Fitting a nanobody to a mixed hydrophobic and acidic surface

A site that places methionine, leucine and valine side chains beside carboxylates and exposed backbone poses a chemical problem: a binder has to cover the hydrophobic groups without leaving buried polar atoms unpaired. Here the site belongs to a lipocalin-like domain-containing protein from Betaproteobacteria, and the binder is a 120-residue nanobody. All structures and binding outcomes are computed, and none has been measured.

The target sequence is: MLLAGCSDSPGSLEGAWTANGPVPMTITFRPGETEAMGVIEHVDYKTAGDSVEVTYKDGLMKGTSMKYVLVDRNTATNPMLTLHRVH

The starting nanobody, which is the first lead, is: QVQLVESGGGVVQPGRSLRLSCAASGFRLSIYPTGWYRQAPGKQRELVASINIGGIPENYADSVKGRFTISRDNSKNTMYLQMNSLKPEDTAVYYCAKENRGPALPDYYWGQGTQVTVSS

Here is the predicted structure of the unmutated complex.
Amino acid sequence: MLLAGCSDSPGSLEGAWTANGPVPMTITFRPGETEAMGVIEHVDYKTAGDSVEVTYKDGLMKGTSMKYVLVDRNTATNPMLTLHRVH
Amino acid sequence: QVQLVESGGGVVQPGRSLRLSCAASGFRLSIYPTGWYRQAPGKQRELVASINIGGIPENYADSVKGRFTISRDNSKNTMYLQMNSLKPEDTAVYYCAKENRGPALPDYYWGQGTQVTVSS
């Protein structure tokens, strides 16, 4: 049985999040796509335990992967950022 | 300083062609992934076409495949988008883009955009 594979579903990462940094940013994860700073990019998601890996399929980010660890329902992290869910 | 300047937009009838240009300065197009995005009224920017550092077209949006062709002239540091068989749904502001190498989220340099309007 495969536990994880690439899919268009973001799983627990789905929805809108803010990233705190020098300039606050918002990213939204939807099936098959992300929207950040007014730009839609197409992605695959790979869920493994508490992690969701986002891989860009086209655009200028093509081939880039970003791995998010879900700390809890409303908090996700990668090595550079902490995301907080927008409610 | 990075600058991208689009030109070549206009108002045309369905079925006609336009060629967009993106003149780059402050960097070489051959060193970074670059491409064309578009933003239709009331919508977000979406990829139209991308070209890799080797000058090979890499991706086209499904809606433009077979009709649009991206290309680059390294001697002029200029990227092009040949748009054939234009349709009303191609109406948008077209932007050339360069990756800004943001470490955590997608980030781009953009030009000011050039309007393409396809109407009967």

Residues are numbered sequentially along each chain, not by an antibody scheme, and every edit is made to the binder.

In the first round, changing Pro103 to Trp in CDR3 decreases the predicted affinity. The proline rests against target Met80, whereas the variant cannot be placed reliably. The indole may be too bulky, or the loop may need proline's rigidity. The starting design remains the current lead.

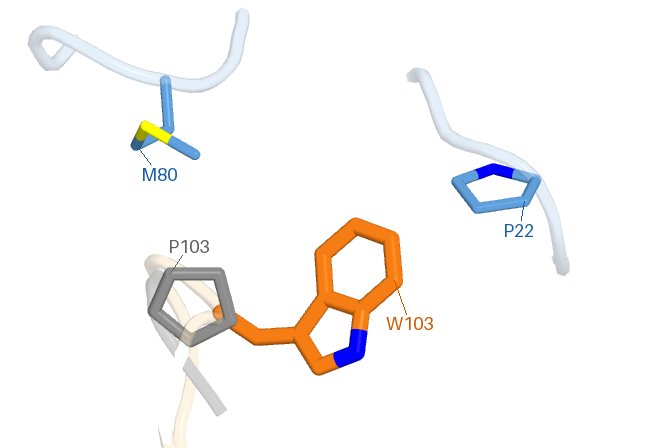
Pro103 to Trp near target Pro22 and Met80, with the old side chain gray, the new one orange and target residues blue. These views use one predicted model apiece and draw its polar contacts as dashes; the text counts only contacts that most of the models share.

The second round combines Gly35 to Ile with Tyr108 to Thr, and if tested it should come out far behind the current lead. Gly35 in CDR1 only grazes target Leu60, while Tyr108 in CDR3 hydrogen-bonds to target Glu41 and lies against Glu41, Leu60 and Met61. The new contacts are uncertain. Threonine is probably too short to do both jobs, but isoleucine could also crowd the space that glycine leaves.

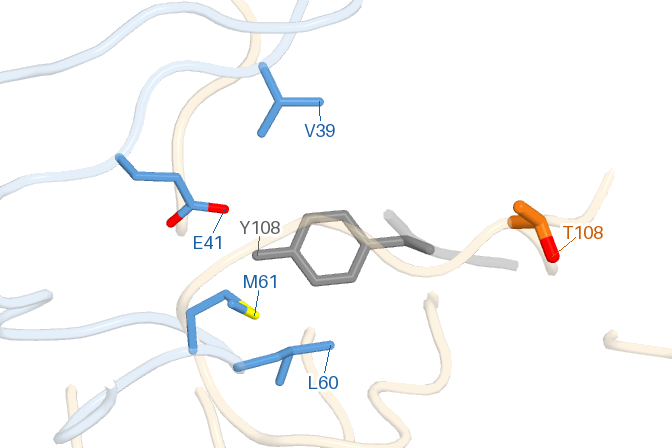
Tyr108 to Thr, laid onto the earlier pose, with target Val39, Glu41, Leu60 and Met61.

Between the current lead and the Glu99 to Gln variant of round three, the better predicted binder is the lead. Glu99 in CDR3 contacts target Met61. Glutamine keeps its size and removes its charge, but without a dependable model of the complex the loss is unexplained.

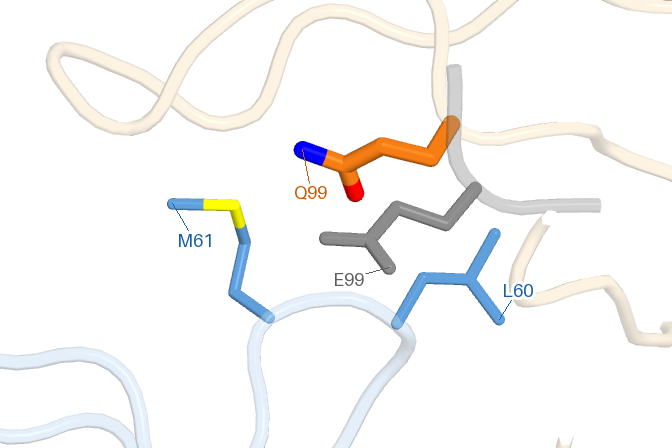
Glu99 to Gln beside target Leu60 and Met61.

Round four checks Pro33 to Lys with Asn59 to Asp in silico, and the pair looks like a large downgrade. Pro33 in CDR1 brushes target Leu60, and Asn59 in CDR2 sits against target Asp58. The variant's placement is unresolved. Repulsion between two aspartates is a plausible cause, although the lysine may contribute.

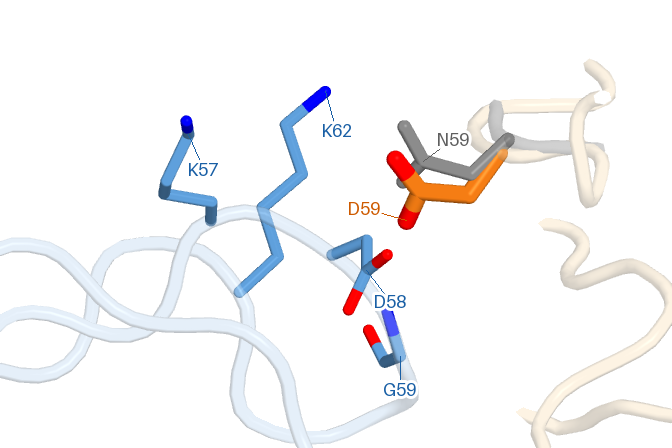
Asn59 to Asp, laid onto the earlier pose, with target Lys57, Asp58, Gly59 and Lys62.

Lys98 to Leu, in round five, can be thought of as a downgrade to predicted binding. This lysine at the base of CDR3 hardly reaches target Leu60, and the leucine's contacts are unknown, so the interface offers no direct explanation.

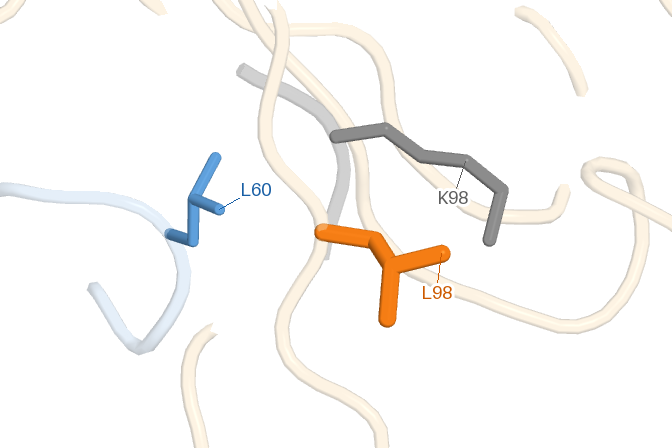
Lys98 to Leu near target Leu60.

The sixth edit, Pro106 to Thr, weakens the modelled affinity. This CDR3 proline nestles against target Tyr56 and Met61. The variant yields no trustworthy structure, but a more flexible, polar residue may suit those hydrophobic neighbours less well.

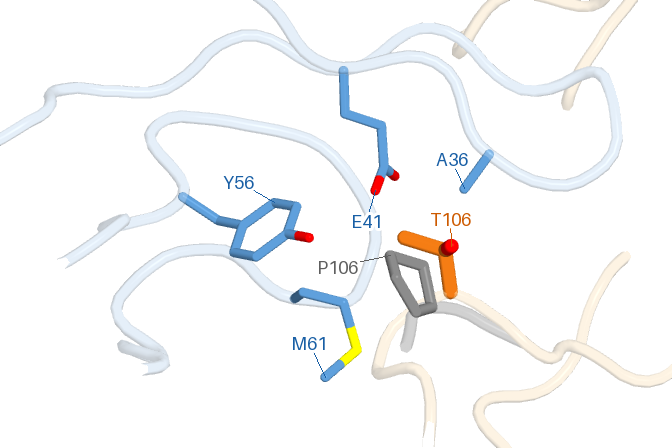
Pro106 to Thr with target Ala36, Glu41, Tyr56 and Met61.

Introducing Leu105 to Asn and Tyr108 to Arg in round seven greatly decreases the predicted affinity. Leu105 in CDR3 occupies a hydrophobic patch formed by target Met25, Ile27 and Leu81, where an amide would probably find little to pair with. Arginine could in principle pair with target Glu41, but it lacks the ring that covers Leu60 and Met61. Neither new residue can be located with confidence, and their effects cannot be separated.

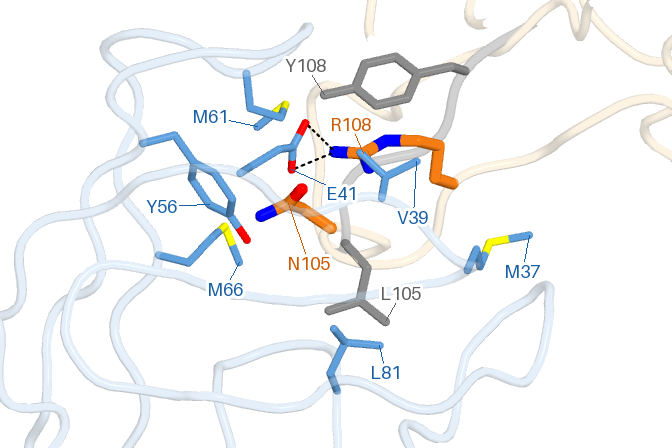
Leu105 to Asn and Tyr108 to Arg among target Met37, Val39, Glu41, Tyr56, Met61, Met66 and Leu81.

Round eight pairs Glu58 to Phe with Tyr108 to Arg, and the variant is expected to fall behind the current lead. Glu58 in CDR2 lies against target Lys62, so the edits remove a possible charge attraction along with the tyrosine's contacts. The bound arrangement is again uncertain. The loss is smaller than in round seven, which does not show that phenylalanine helps.

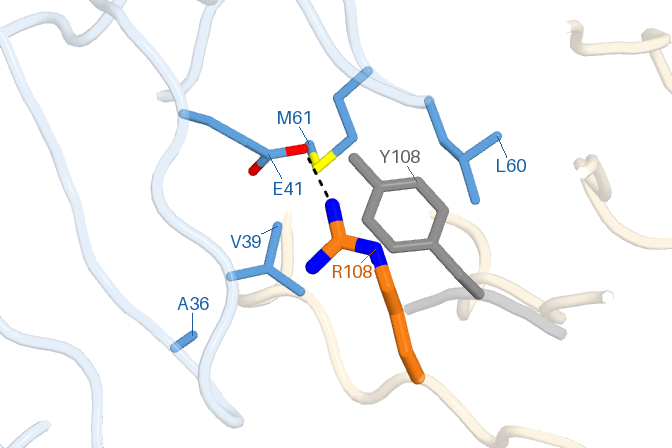
Tyr108 to Arg with target Ala36, Val39, Glu41, Leu60 and Met61.

Of the current lead and the Tyr108 to Glu variant in round nine, the lead is by far the better binder in the calculation. This round isolates position 108. Although its contacts are unresolved, glutamate presumably replaces a hydrogen-bond donor with a like charge beside target Glu41 and gives up the aromatic packing. A need for both ring and hydroxyl would also fit the threonine and arginine variants.

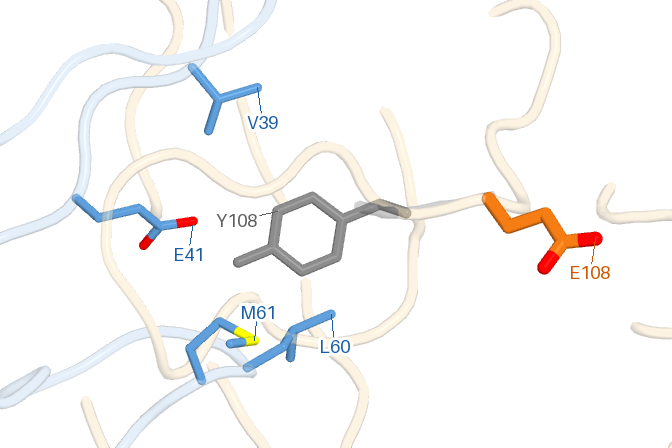
Tyr108 to Glu, laid onto the earlier pose, with target Val39, Glu41, Leu60 and Met61.

Assessed computationally in round ten, Thr34 to Asp looks like a severe downgrade. The CDR1 threonine makes only glancing contact with target Leu60, and the variant has no reliable placement. The contacts do not explain the loss, though a new charge could disturb the nanobody's own fold.

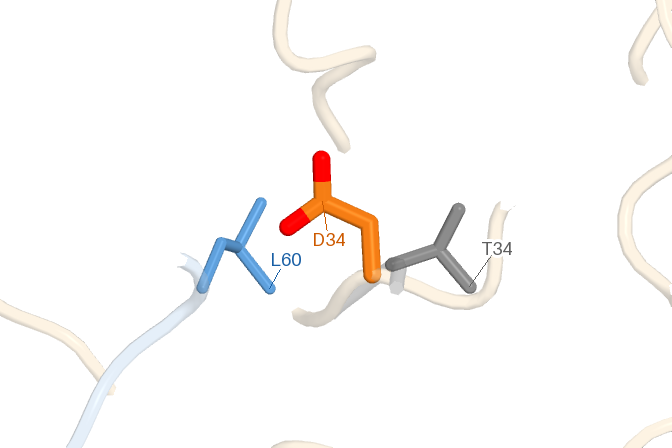
Thr34 to Asp, laid onto the earlier pose, near target Leu60.

Round eleven's Glu58 to Gln counts as an upgrade to predicted binding and becomes the current lead. Where glutamate lies against target Lys62, glutamine scarcely meets it. Elsewhere, binder Pro33 settles onto target Leu60, and binder Pro103 onto target Tyr56 and Met61. In the framework, Gln44 loses its packing against target Glu35, and Arg45 loses contact with target Val39 and a backbone hydrogen bond to Gly38. The gain may therefore reflect a shift in how the binder sits more than any contact of glutamine itself.

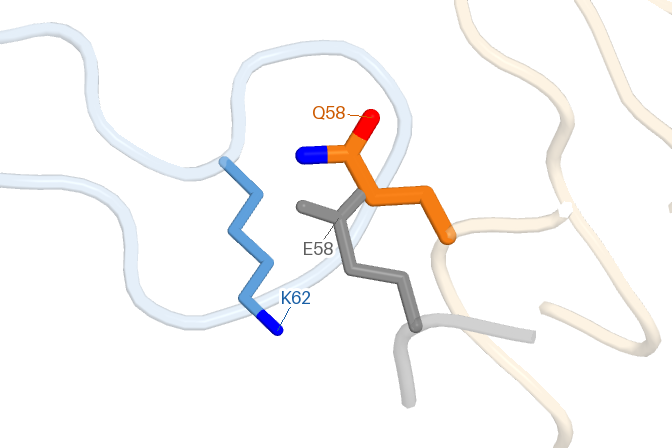
Glu58 to Gln beside target Lys62.

In round twelve, introducing Pro33 to Arg and Pro103 to Trp sharply decreases the computed affinity. Arg33 exchanges proline's packing on target Leu60 for hydrogen bonds to Thr64 and to the backbone of Leu60 and Lys62. Pro103 in the current lead touches target Tyr56, Met61, Thr64, Ser65 and Met66, whereas tryptophan lies against Gly21, Pro22 and Leu81.

The rest of CDR3 rearranges as well. Binder Ala104 moves its backbone hydrogen bond from target Asn78 to Tyr68 and leaves Met80, binder Leu105 gains target Ile27, and binder Pro106 trades target Met25 for Tyr56. Displacement of the loop may outweigh the new hydrogen bonds, but either edit could be responsible.

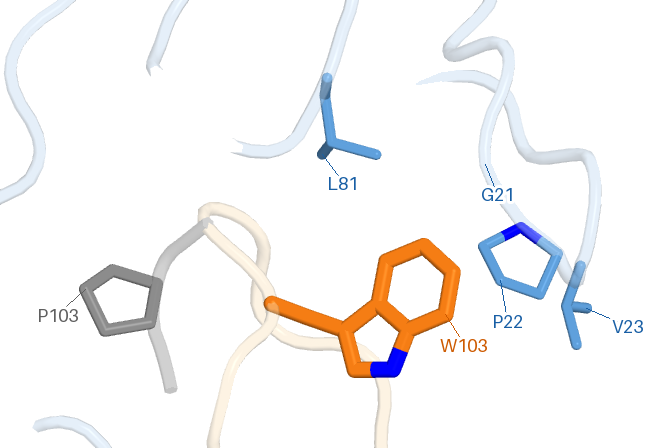
Pro103 to Trp, with the old binder laid onto the new pose, near target Gly21, Pro22, Val23 and Leu81.

Pro103 to Trp alone, in round thirteen, is predicted to come out far behind the current lead. It removes the proline that fits against target Tyr56, Met61 and their neighbours, and no convincing complex emerges. Tryptophan is thus unfavorable in two backgrounds, consistent with a need for a compact or rigid residue here.

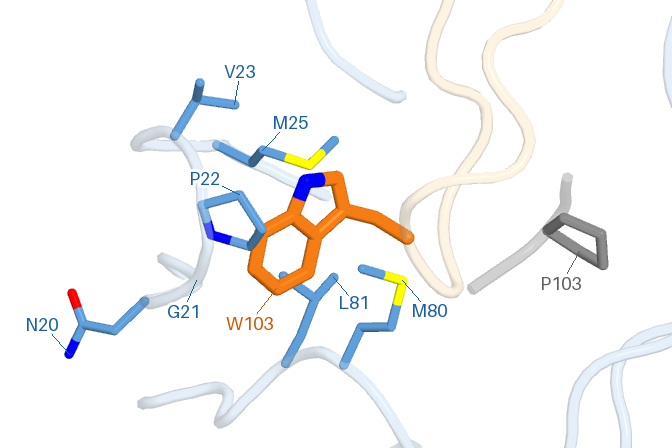
Pro103 to Trp, laid onto the earlier pose, with target Asn20, Gly21, Pro22, Val23, Met25, Met80 and Leu81.

Between the current lead and the Glu99 to Pro variant of round fourteen, the better predicted binder is the variant, which is carried forward. Glutamate touches target Leu60 and Met61, while proline keeps only Leu60. Binder Pro33 loosens from Leu60, and framework Tyr37 loses its contact with target Val39 and its hydrogen bond to Glu41. These losses do not explain a gain. Since glutamine fares worse here in round three, removing the charge seems insufficient, and proline may instead help by restraining the base of CDR3.

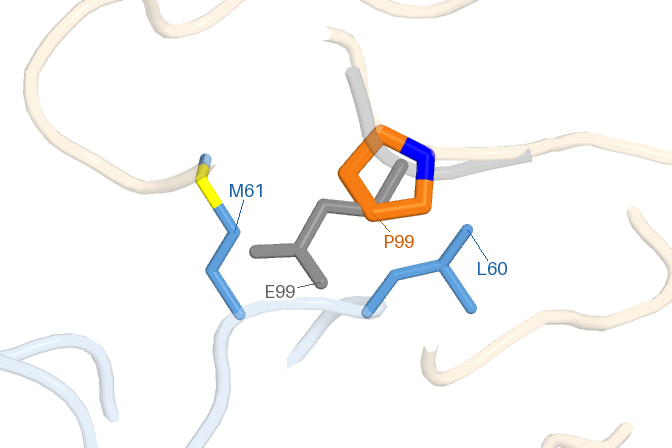
Glu99 to Pro beside target Leu60 and Met61.

Round fifteen models Pro33 to Arg alone, and it looks like a large downgrade. Proline now only skims target Leu60, whereas arginine packs against it and hydrogen-bonds to the backbone of Leu60 and Lys62. Binder Tyr37 also gains a hydrogen bond to the Leu60 backbone. The added contacts leave the loss unexplained, and the current lead keeps Pro33.

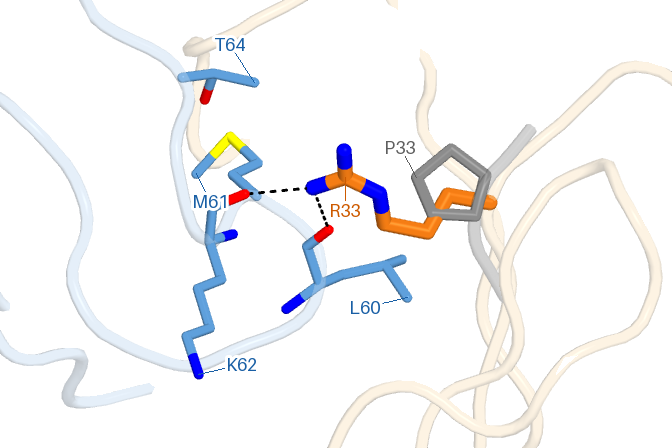
Pro33 to Arg with target Leu60, Met61, Lys62 and Thr64.

In round sixteen, Pro33 to Arg together with Gln58 to Glu amounts to an upgrade in predicted binding, and both edits enter the current lead. In place of proline's marginal contact, Arg33 lies against target Leu60 and hydrogen-bonds to the Lys62 backbone. Gln58 has no persistent contact, and the restored glutamate just reaches target Lys62. Binder Tyr37 recovers target Val39 and both packs against and hydrogen-bonds to Glu41. In CDR3, Arg101 leaves target Met80, Pro103 leaves target Ser65, and Tyr108 loses a hydrogen bond to the target's Leu60 backbone.

This variant differs from that of round fifteen only at position 58, so glutamate is strongly preferred to glutamine in this Arg33 background. It may offset the added positive charge near target Lys62. That would also allow for the opposite preference in round eleven, where position 33 is uncharged.

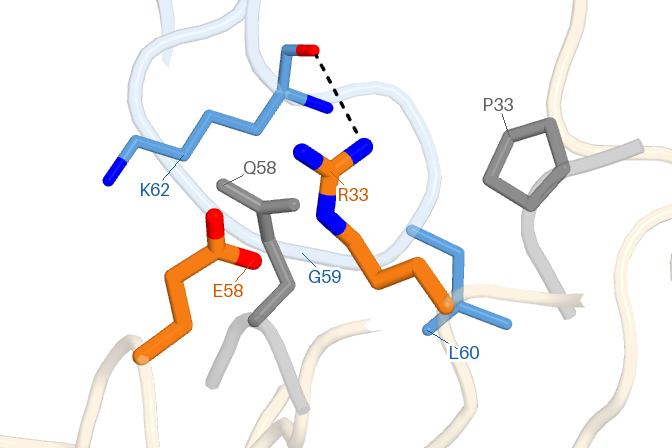
Pro33 to Arg and Gln58 to Glu with target Gly59, Leu60 and Lys62.

Ile53 to Pro, in round seventeen, leaves the predicted affinity about as it is. Neither residue at this CDR2 position makes lasting contact with the target, which probably explains the indifference, although binder Arg33 gains some packing against target Lys62. The edit is not retained.

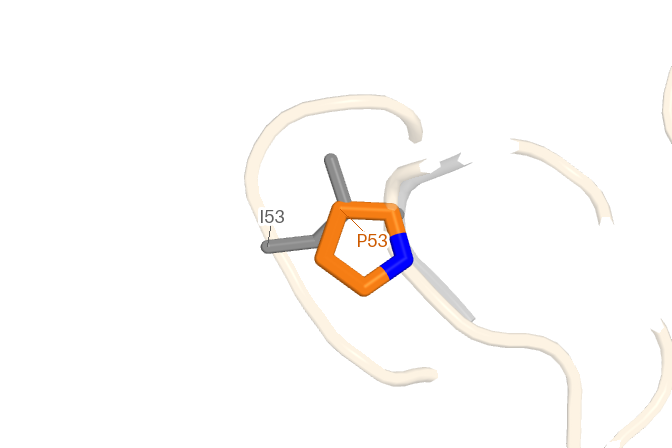
Ile53 to Pro, with no target residue close enough to be drawn.

The best design overall is that of round sixteen. It is predicted to bind far better than the start, and its interface is modelled with confidence. Because position 58 returns to glutamate, its only net edits are Pro33 to Arg and Glu99 to Pro.

Its sequence is: QVQLVESGGGVVQPGRSLRLSCAASGFRLSIYRTGWYRQAPGKQRELVASINIGGIPENYADSVKGRFTISRDNSKNTMYLQMNSLKPEDTAVYYCAKPNRGPALPDYYWGQGTQVTVSS

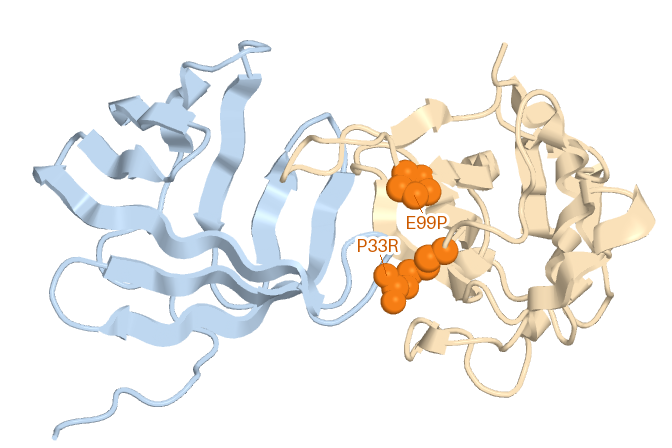
The final complex, with the target pale blue, the binder pale orange and the side chains that differ from the start as orange spheres.

The predictions favor a binder that meets this target's methionine-rich surface with a compact, hydrophobic CDR3. Ala104 covers target Met66 and Met80, Leu105 covers target Met25 and Leu81, and Pro106 lies against target Ala36, Val39, Glu41 and Met61. Where hydrophobic surface adjoins target Glu41, the models favor tyrosine, with binder Tyr37 and Tyr108 each supplying a ring for packing and a hydrogen bond to the acid. The framework, which no edit probes, carries much of the remainder: Arg45 pairs its backbone with target Gly38 and Ile40, Gln44 hydrogen-bonds to target Glu35, Leu47 rests on target Asp58 and Gly59, and Trp110 rests on target Val39.

Around this core, the predictions favor proline at binder position 99, a neutral Asn59 beside target Asp58, and Arg33 when Glu58 accompanies it. They disfavor tryptophan at 103, threonine at 106, glutamine at 99, leucine at 98, aspartate at 34 and the loss of Tyr108. On the weaker evidence of paired edits, they also argue against a polar residue at 105 and an acid at 59.